# Computational Design of a Nanobody against Excinuclease ABC Subunit C

The target was excinuclease ABC subunit C from Sphingomonadaceae, possibly a single domain of the protein. All structures and binding outcomes described here were computed by a structure prediction model, not measured. Residues are numbered sequentially along each chain.

Target sequence: MKRAYLYIMTNKPFGTLYIGMTNTLPARIFQHKNGTGSDFCRKNGLDRLVYIEEYSSPHEAIRREKAMKAWKRRWKTDLIIKANPGWRDLWDDLNA
Starting nanobody, the first incumbent: QVQLVESGGGLVQPGGSLRLSCAASGSTFGIISMGWYRQAPGEQRESVASMTNGIIKDYADSVKGRFTISRDNAKNTVALQMNSLKPEDTAVYYCHAERFDEGVWTDYWGQGTQVTVSS

1. The first step combined two CDR3 mutations, Asp101 to Gln and Glu102 to Leu. In the incumbent, Asp101 formed a salt bridge with the target's Arg64, while Glu102 only grazed the target's Trp71 and Trp75. The double mutant underperformed in silico, and the incumbent was kept. The model gave no reliable placement for either new side chain. One plausible reason is that glutamine, being uncharged, could not replace the salt bridge to Arg64.

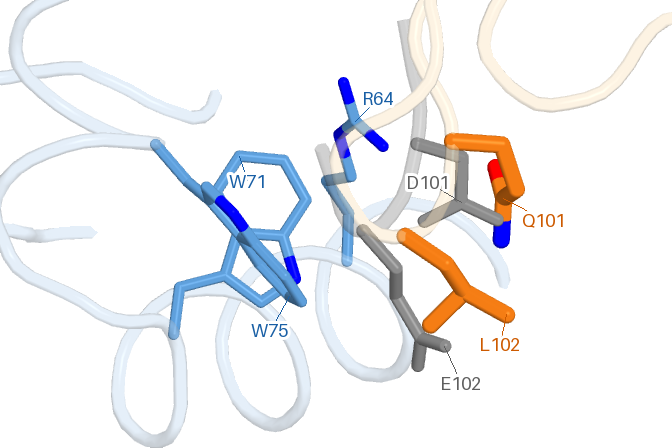
Close-up of Asp101 to Gln and Glu102 to Leu, with the old side chains in gray, the new ones in orange and the target's Arg64, Trp71 and Trp75 in blue. Here and below, any dashes link polar atoms that lie close in one sampled model; the text counts only contacts that most of the models share.

2. The second step paired Phe29 to Asp in CDR1 with Asn53 to Arg in CDR2. Phe29 had packed against the target's Arg63 and Arg64; Asn53 had packed on Tyr51 and Ile52 and hydrogen-bonded to the backbone of Ile52. Computed binding was essentially unchanged, so the incumbent stayed. Asp29 found no lasting partner, and CDR3 lost both its backbone hydrogen bond from Phe100 to Arg64 and the Asp101 salt bridge. Arg53, however, packed on Glu53 and Tyr55 of the target and formed a backbone-to-backbone hydrogen bond with Glu54. Its positive charge probably suited that acidic stretch, offsetting the losses.

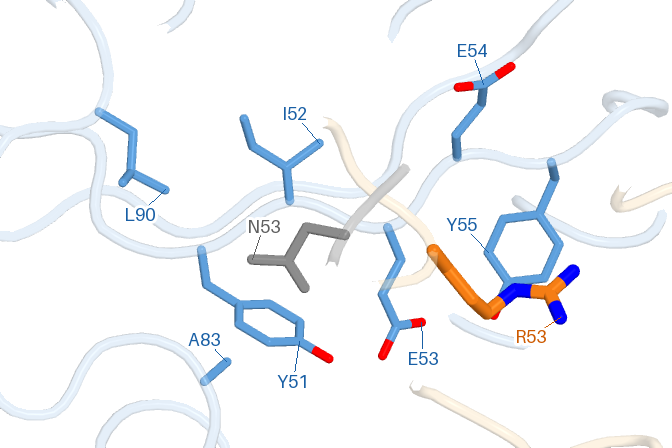
Close-up of Asn53 to Arg, with the target's Tyr51, Ile52, Glu53, Glu54, Tyr55, Ala83 and Leu90.

3. Next came Ile32 to Leu in CDR1 and Phe100 to Asp in CDR3. Ile32 had rested on the target's Glu53 and Leu79. Phe100 had packed among Trp71, Trp75 and Leu79, with its backbone hydrogen-bonded to Arg64. The variant was predicted to impair binding and was dropped. Its interface could not be modelled with confidence. A small, charged aspartate was probably a poor substitute for an aromatic ring between two tryptophans.

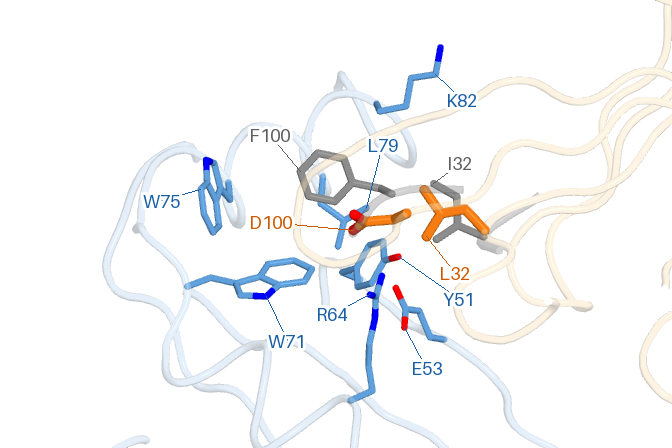
Close-up of Ile32 to Leu and Phe100 to Asp, the variant laid onto the earlier design's pose, with the target's Tyr51, Glu53, Arg64, Trp71, Trp75, Leu79 and Lys82.

4. This step joined Phe29 to Leu in CDR1 with Ile55 to Tyr in CDR2. Phe29 had packed on the target's Arg63 and Arg64, and Ile55 on Ile52. The variant performed on a par with the incumbent in silico and was not carried forward. Leu29 packed on Tyr55 and Arg64; the binder's Tyr55 kept its contact with Ile52 and added a hydrogen bond to Glu54, where the framework residue Asn73 also came to rest. In exchange, Asn53 lost its packing on Tyr51 and Ile52, and Ile56 its packing on Leu90. These gains and losses may simply have cancelled.

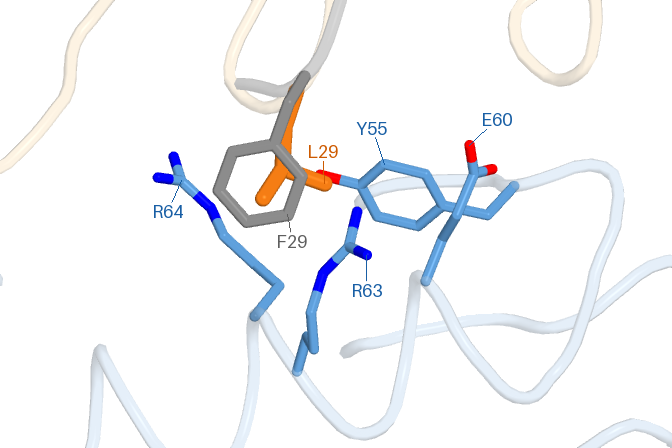
Close-up of Phe29 to Leu, with the target's Tyr55, Glu60, Arg63 and Arg64.

5. Three mutations were made together: Phe29 to Trp and Gly30 to Arg in CDR1, and Asn53 to Ser in CDR2. Phe29 and Asn53 held the contacts described in step 2, and Gly30 lay lightly against the target's Tyr55 and Arg64. Computed binding went down, and the incumbent remained. No trustworthy contacts emerged for the new residues. Arg30 may have contributed by placing a positive charge near Arg64, though the step did not separate the three changes.

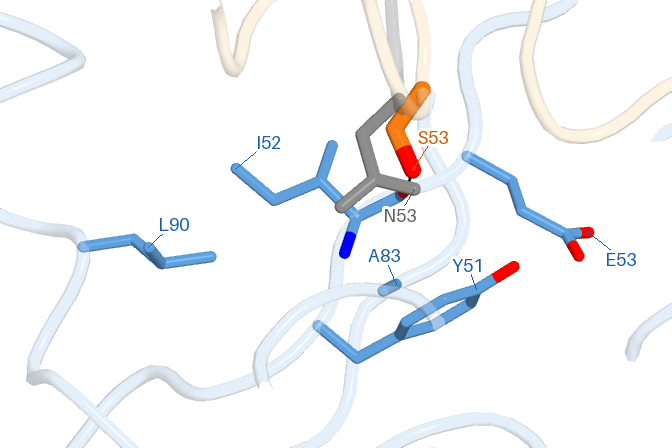
Close-up of Asn53 to Ser, with the target's Tyr51, Ile52, Glu53, Ala83 and Leu90.

6. The sixth step changed Ile56 to Trp in CDR2, and Asp101 to Leu and Gly103 to Tyr in CDR3. Ile56 had packed on the target's Leu90, Asp101 had bridged to Arg64, and Gly103 had only skimmed Trp75. The triple mutant was expected to be a weaker binder and was set aside, its pose too uncertain to read. Leu101 had no charge to offer Arg64, which may explain part of the decline.

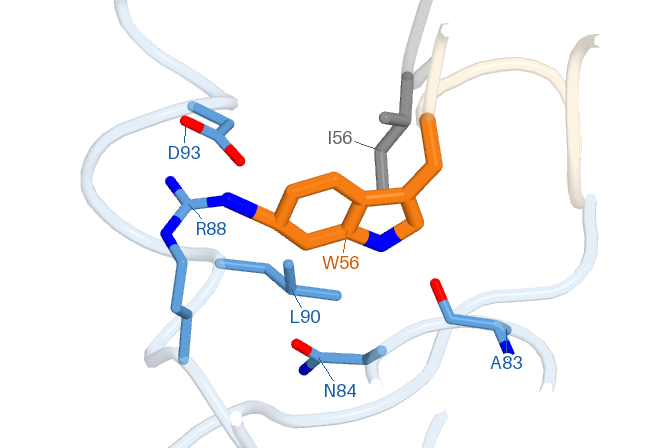
Close-up of Ile56 to Trp, with the target's Ala83, Asn84, Arg88, Leu90 and Asp93.

7. Ile55 to Pro in CDR2 was tried with Gly103 to Ile in CDR3. Ile55 had packed on the target's Ile52, while Gly103 had made slight contact with Trp75. The pair underperformed in silico, leaving the incumbent in place. The prediction did not settle on an interface. Proline's rigidity may have disturbed the CDR2 loop, but the contacts cannot confirm this.

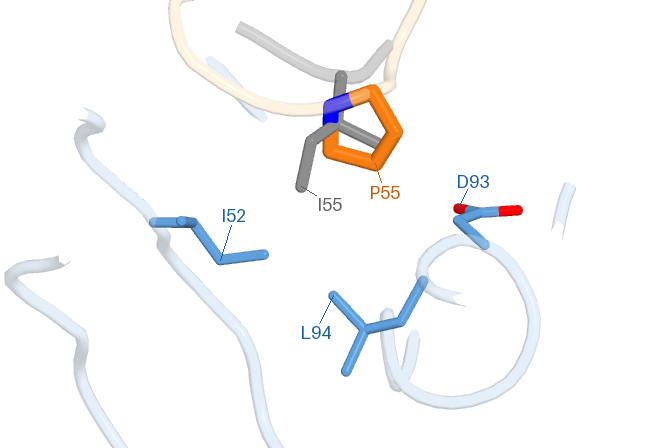
Close-up of Ile55 to Pro, the variant laid onto the earlier design's pose, with the target's Ile52, Asp93 and Leu94.

8. The eighth step combined Phe29 to Tyr in CDR1 with Asn53 to Ala in CDR2, replacing the side chains that had touched Arg63 and Arg64, and Tyr51 and Ile52, respectively. The variant outperformed the incumbent in silico by a wide margin, and both mutations were carried forward. Tyr29 still packed on the two arginines, and Ala53 kept only a faint touch on Ile52. The backbone of Gly30 gained a hydrogen bond to the target's Tyr55, and Asn73 one to Glu54, while Arg71 lost its salt bridge with Glu54 and Trp105 its packing on Leu79. This mixed exchange does not fully explain so large a gain.

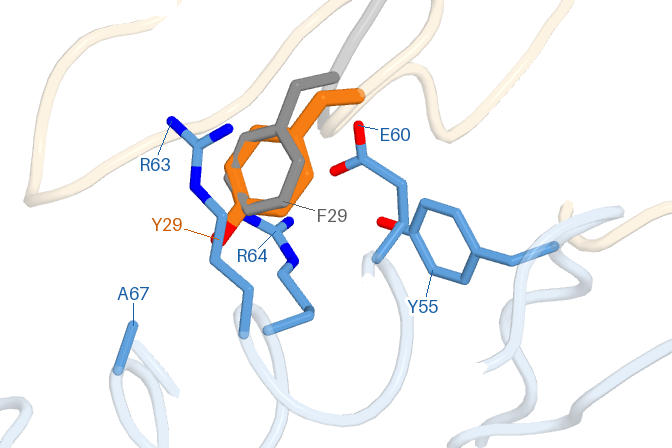
Close-up of Phe29 to Tyr, with the target's Tyr55, Glu60, Arg63, Arg64 and Ala67.

9. From this new incumbent, Tyr29 was changed to Glu, Thr52 to Tyr in CDR2 and Glu102 to Ile in CDR3. Tyr29 had packed on the target's Arg63 and Arg64, Thr52 on Ala83, and Glu102 on Trp71 and Trp75. Computed binding fell sharply, and the mutations were discarded. No dependable contacts were modelled. Tyrosine at position 52 may have been too bulky beside Ala83, although the three effects cannot be told apart.

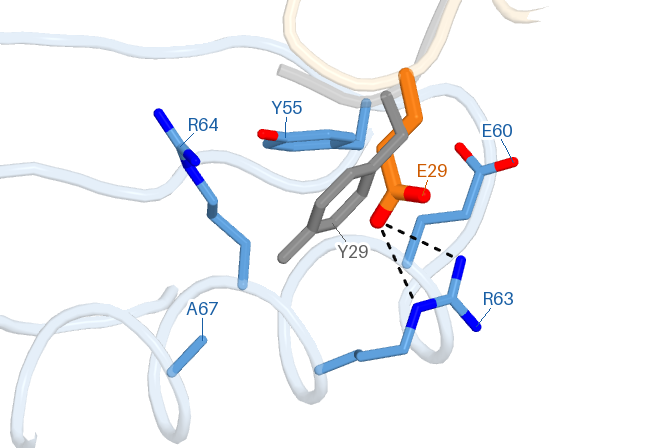
Close-up of Tyr29 to Glu, with the target's Tyr55, Glu60, Arg63, Arg64 and Ala67.

10. Tyr29 was returned to Phe, together with Glu102 to Gly. The residues replaced had packed on Arg63 and Arg64, and on Trp71 and Trp75. The variant was predicted to impair binding, so the incumbent held. Phe29 packed on both arginines and on the target's Tyr55, and Trp105 regained Leu79, but Gly30 lost its backbone hydrogen bond to Tyr55. Gly102 scarcely met the tryptophans, probably because it has no side chain to cover them.

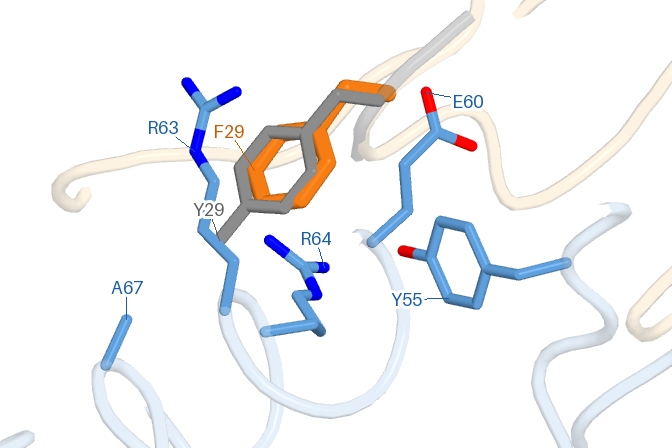
Close-up of Tyr29 to Phe, with the target's Tyr55, Glu60, Arg63, Arg64 and Ala67.

11. This step brought together Asp58 to Lys in CDR2, and Phe100 to Tyr and Trp105 to Leu in CDR3. Asp58 had no stable partner, Phe100 packed on the target's Trp71, Trp75 and Leu79, and Trp105 packed on Lys82. The triple mutant was predicted to improve binding and became the incumbent. Tyr100 kept all of Phe100's contacts and added a side-chain hydrogen bond to the backbone of Trp75. Leu105 stayed on Lys82, Lys58 remained without a contact, and Ala53 now packed on Tyr51. Tyrosine's added hydroxyl is the likeliest contributor, though it was not tested alone.

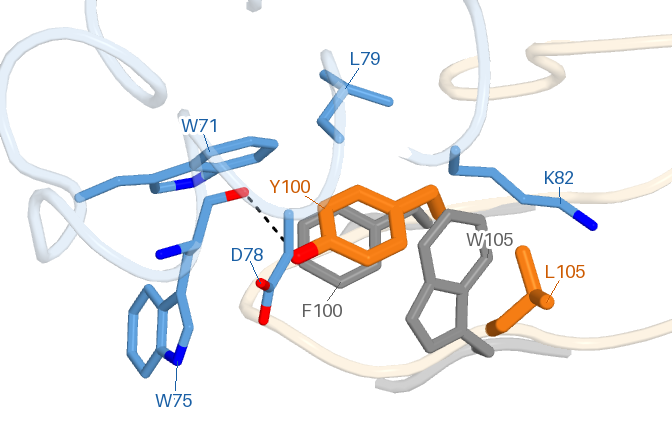
Close-up of Phe100 to Tyr and Trp105 to Leu, with the target's Trp71, Trp75, Asp78, Leu79 and Lys82.

12. Two neighbouring CDR1 residues were then altered, Tyr29 to Glu and Gly30 to Arg. Tyr29 had packed on the target's Arg63 and Arg64, and the backbone of Gly30 had hydrogen-bonded to Tyr55. The variant was expected to be a much weaker binder and was rejected. Neither residue could be placed confidently. Arg30 would again have brought positive charge towards the target's arginines, a possible source of repulsion.

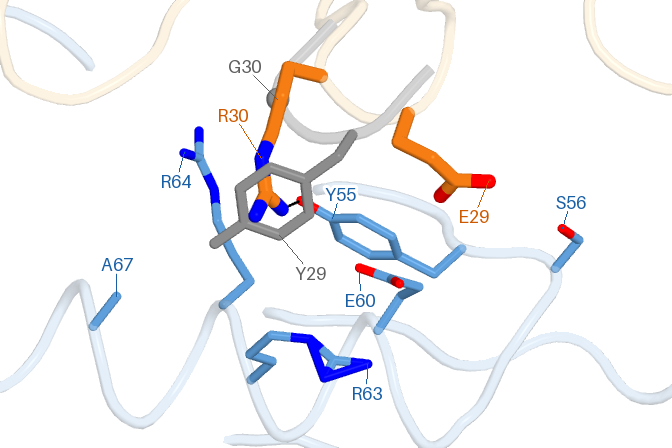
Close-up of Tyr29 to Glu and Gly30 to Arg, with the target's Tyr55, Ser56, Glu60, Arg63, Arg64 and Ala67.

13. Ile55 to Ser in CDR2 was joined by Asp101 to Glu in CDR3. Ile55 had packed on the target's Ile52, Asp93 and Leu94, and Asp101 had bridged to Arg64. Computed binding dropped steeply, and the incumbent was retained. The modelled interface was too unsure to interpret. Because Glu101 preserved the negative charge, the loss of greasy surface at position 55 seems the likelier cause.

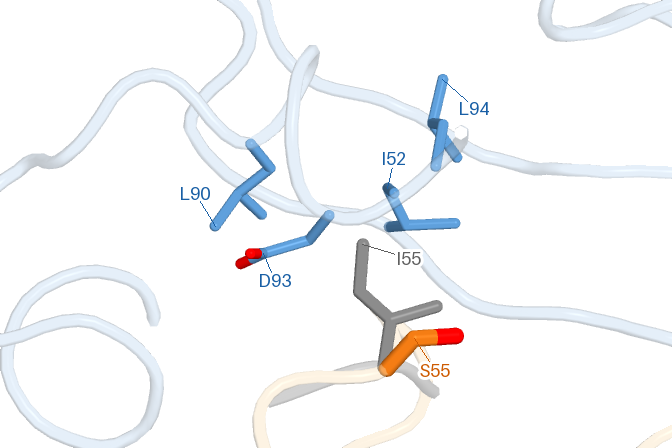
Close-up of Ile55 to Ser, the variant laid onto the earlier design's pose, with the target's Ile52, Leu90, Asp93 and Leu94.

14. The next mutations were Tyr29 to His in CDR1, and Ala53 to Val and Gly54 to Ala in CDR2. Tyr29 had packed on Arg63 and Arg64, Ala53 on Tyr51, and Gly54 had brushed Ile52. The variant fell far behind the incumbent in silico and was abandoned. The binder shifted on the target. His29 made only weak contact with Tyr55 and Arg64; Val53 kept Tyr51, and Ala54 packed on Asn84 and Leu90. Thr52 gained a hydrogen bond to the backbone of Ala83, and Tyr100 reached Asp78 and Lys82, but Gly30's hydrogen bond, Ile32's packing on Leu79 and Ile56's on Leu90 were lost. Extra bulk at positions 53 and 54 may have crowded the loop.

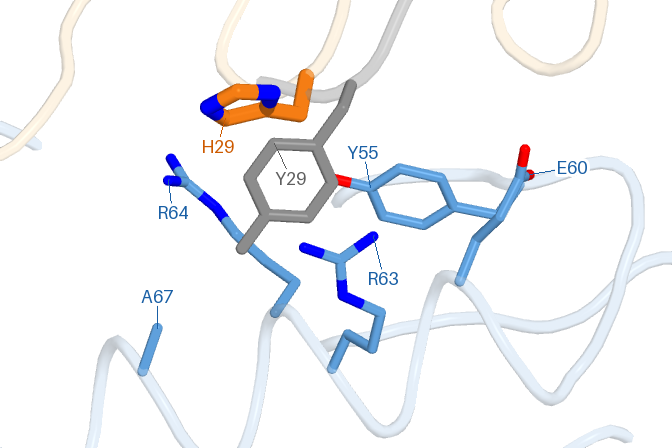
Close-up of Tyr29 to His, with the target's Tyr55, Glu60, Arg63, Arg64 and Ala67.

15. Two CDR3 mutations followed, Asp101 to Glu and Glu102 to Gln. The original residues formed the salt bridge to Arg64 and packed on Trp71 and Trp75. Computed binding held level, and the incumbent was not replaced. Glu101 maintained the salt bridge, and Gln102 the packing on both tryptophans. The likely reason is that charge was conserved at position 101 and side-chain size at position 102.

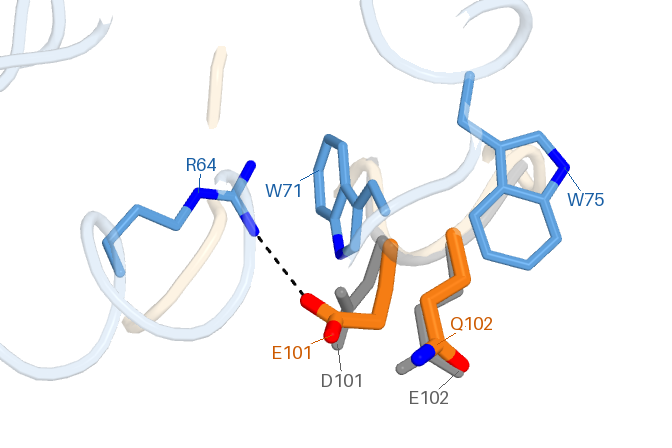
Close-up of Asp101 to Glu and Glu102 to Gln, with the target's Arg64, Trp71 and Trp75.

16. Here Ile56 to His in CDR2 accompanied Glu102 to Tyr in CDR3. Ile56 had packed on the target's Asn84 and Leu90, and Glu102 on Trp71 and Trp75. The variant was predicted to bind about as well as the incumbent, which was kept. His56 retained Leu90 but not Asn84, whereas Tyr102 held both tryptophans and extended to Ala67. The larger aromatic side chain may have compensated for the contact lost in CDR2.

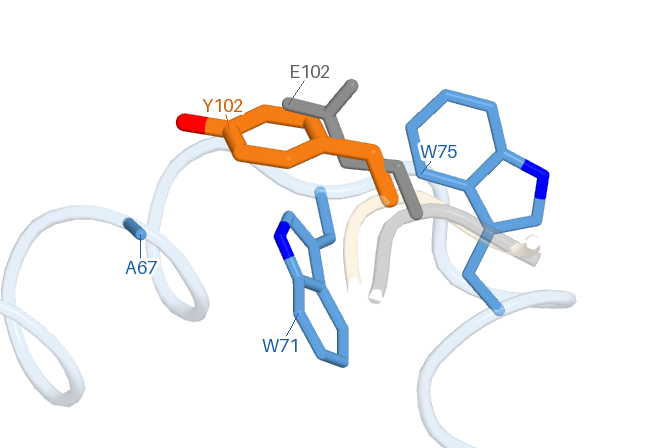
Close-up of Glu102 to Tyr, with the target's Ala67, Trp71 and Trp75.

17. Three aromatic residues were introduced together: Tyr29 to Trp in CDR1, and Asp101 to Trp and Gly103 to Tyr in CDR3. Tyr29 had packed on Arg63 and Arg64, Asp101 had paired with Arg64, and Gly103 had lain close to Trp75. The variant was predicted to impair binding severely and was not adopted. It had no well-defined interface. Trp101 could not supply the negative charge that had faced Arg64, which probably mattered.

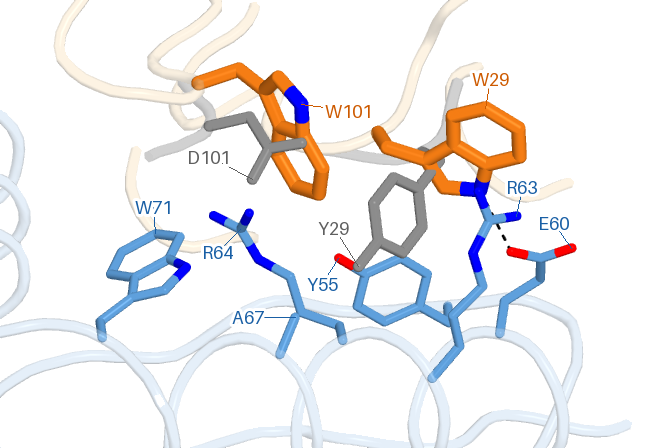
Close-up of Tyr29 to Trp and Asp101 to Trp, with the target's Tyr55, Glu60, Arg63, Arg64, Ala67 and Trp71.

18. The last step paired Thr28 to Ile in CDR1 with Thr52 to Ser in CDR2. Thr28 had barely met the target's Tyr55, while Thr52 had packed on Ala83. Computed binding went up, and both mutations were accepted. Ile28 now packed on Tyr55, and Ser52 kept its contact with Ala83 while its side chain hydrogen-bonded to that residue's backbone. Ala53 and Gly54 each formed a backbone-to-backbone hydrogen bond with Ile52, and Ala53 also packed on Ala83. The smaller serine may have let CDR2 settle closer.

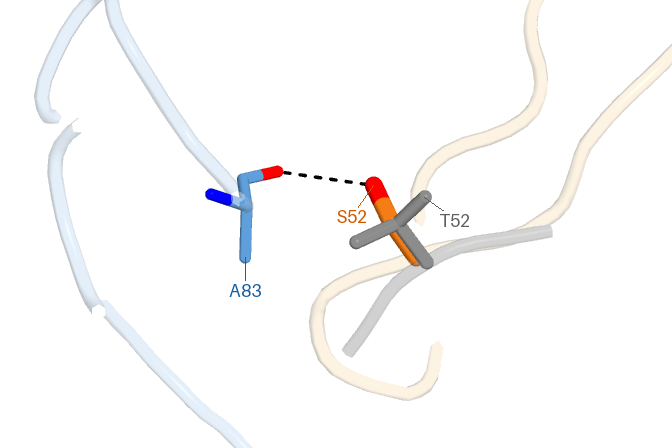
Close-up of Thr52 to Ser, with the target's Ala83.

The final incumbent was the best design overall, and its computed binding was far better than that of the starting nanobody. It carried Thr28 to Ile, Phe29 to Tyr, Thr52 to Ser, Asn53 to Ala, Asp58 to Lys, Phe100 to Tyr and Trp105 to Leu.

Final design: QVQLVESGGGLVQPGGSLRLSCAASGSIYGIISMGWYRQAPGEQRESVASMSAGIIKKYADSVKGRFTISRDNAKNTVALQMNSLKPEDTAVYYCHAERYDEGVLTDYWGQGTQVTVSS

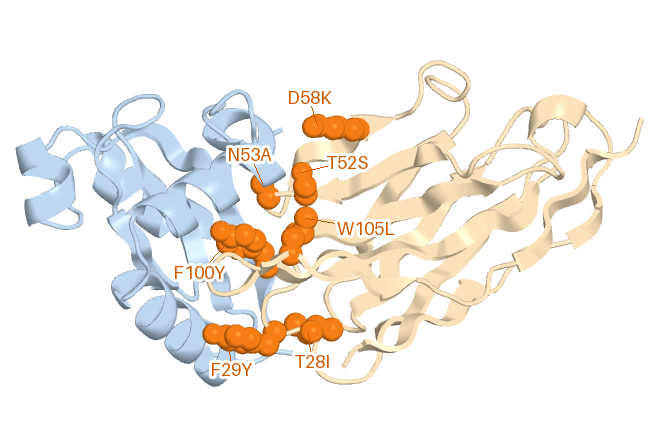
The whole final complex, with the target in pale blue, the binder in pale orange and the side chains that differ from the start as orange spheres.

Taken together, the predictions favored a binder that met this target with three kinds of surface. In CDR3, they favored an aromatic residue at position 100, preferably tyrosine, among Trp71, Trp75 and Leu79, and an acid at position 101 facing Arg64: every uncharged replacement there accompanied a decline, whereas glutamate was tolerated in one of two trials. Position 102 accepted glutamine or tyrosine over the tryptophans, while glycine, leucine and isoleucine appeared only in weaker variants. Glu98, never varied, paired with Lys82.

In CDR2, small residues at positions 52 and 53 suited the surface around Ile52 and Ala83, and a sizeable, largely nonpolar side chain seemed preferable at 55, where proline and serine coincided with losses. In CDR1, tyrosine at 29 and isoleucine at 28 belonged to the best design, with glycine at 30 beside them. The predictions advised against arginine at position 30, near the target's own arginines, and against bulk in place of Gly103. Most of these mutations were tested in combination, so the individual lessons remain provisional.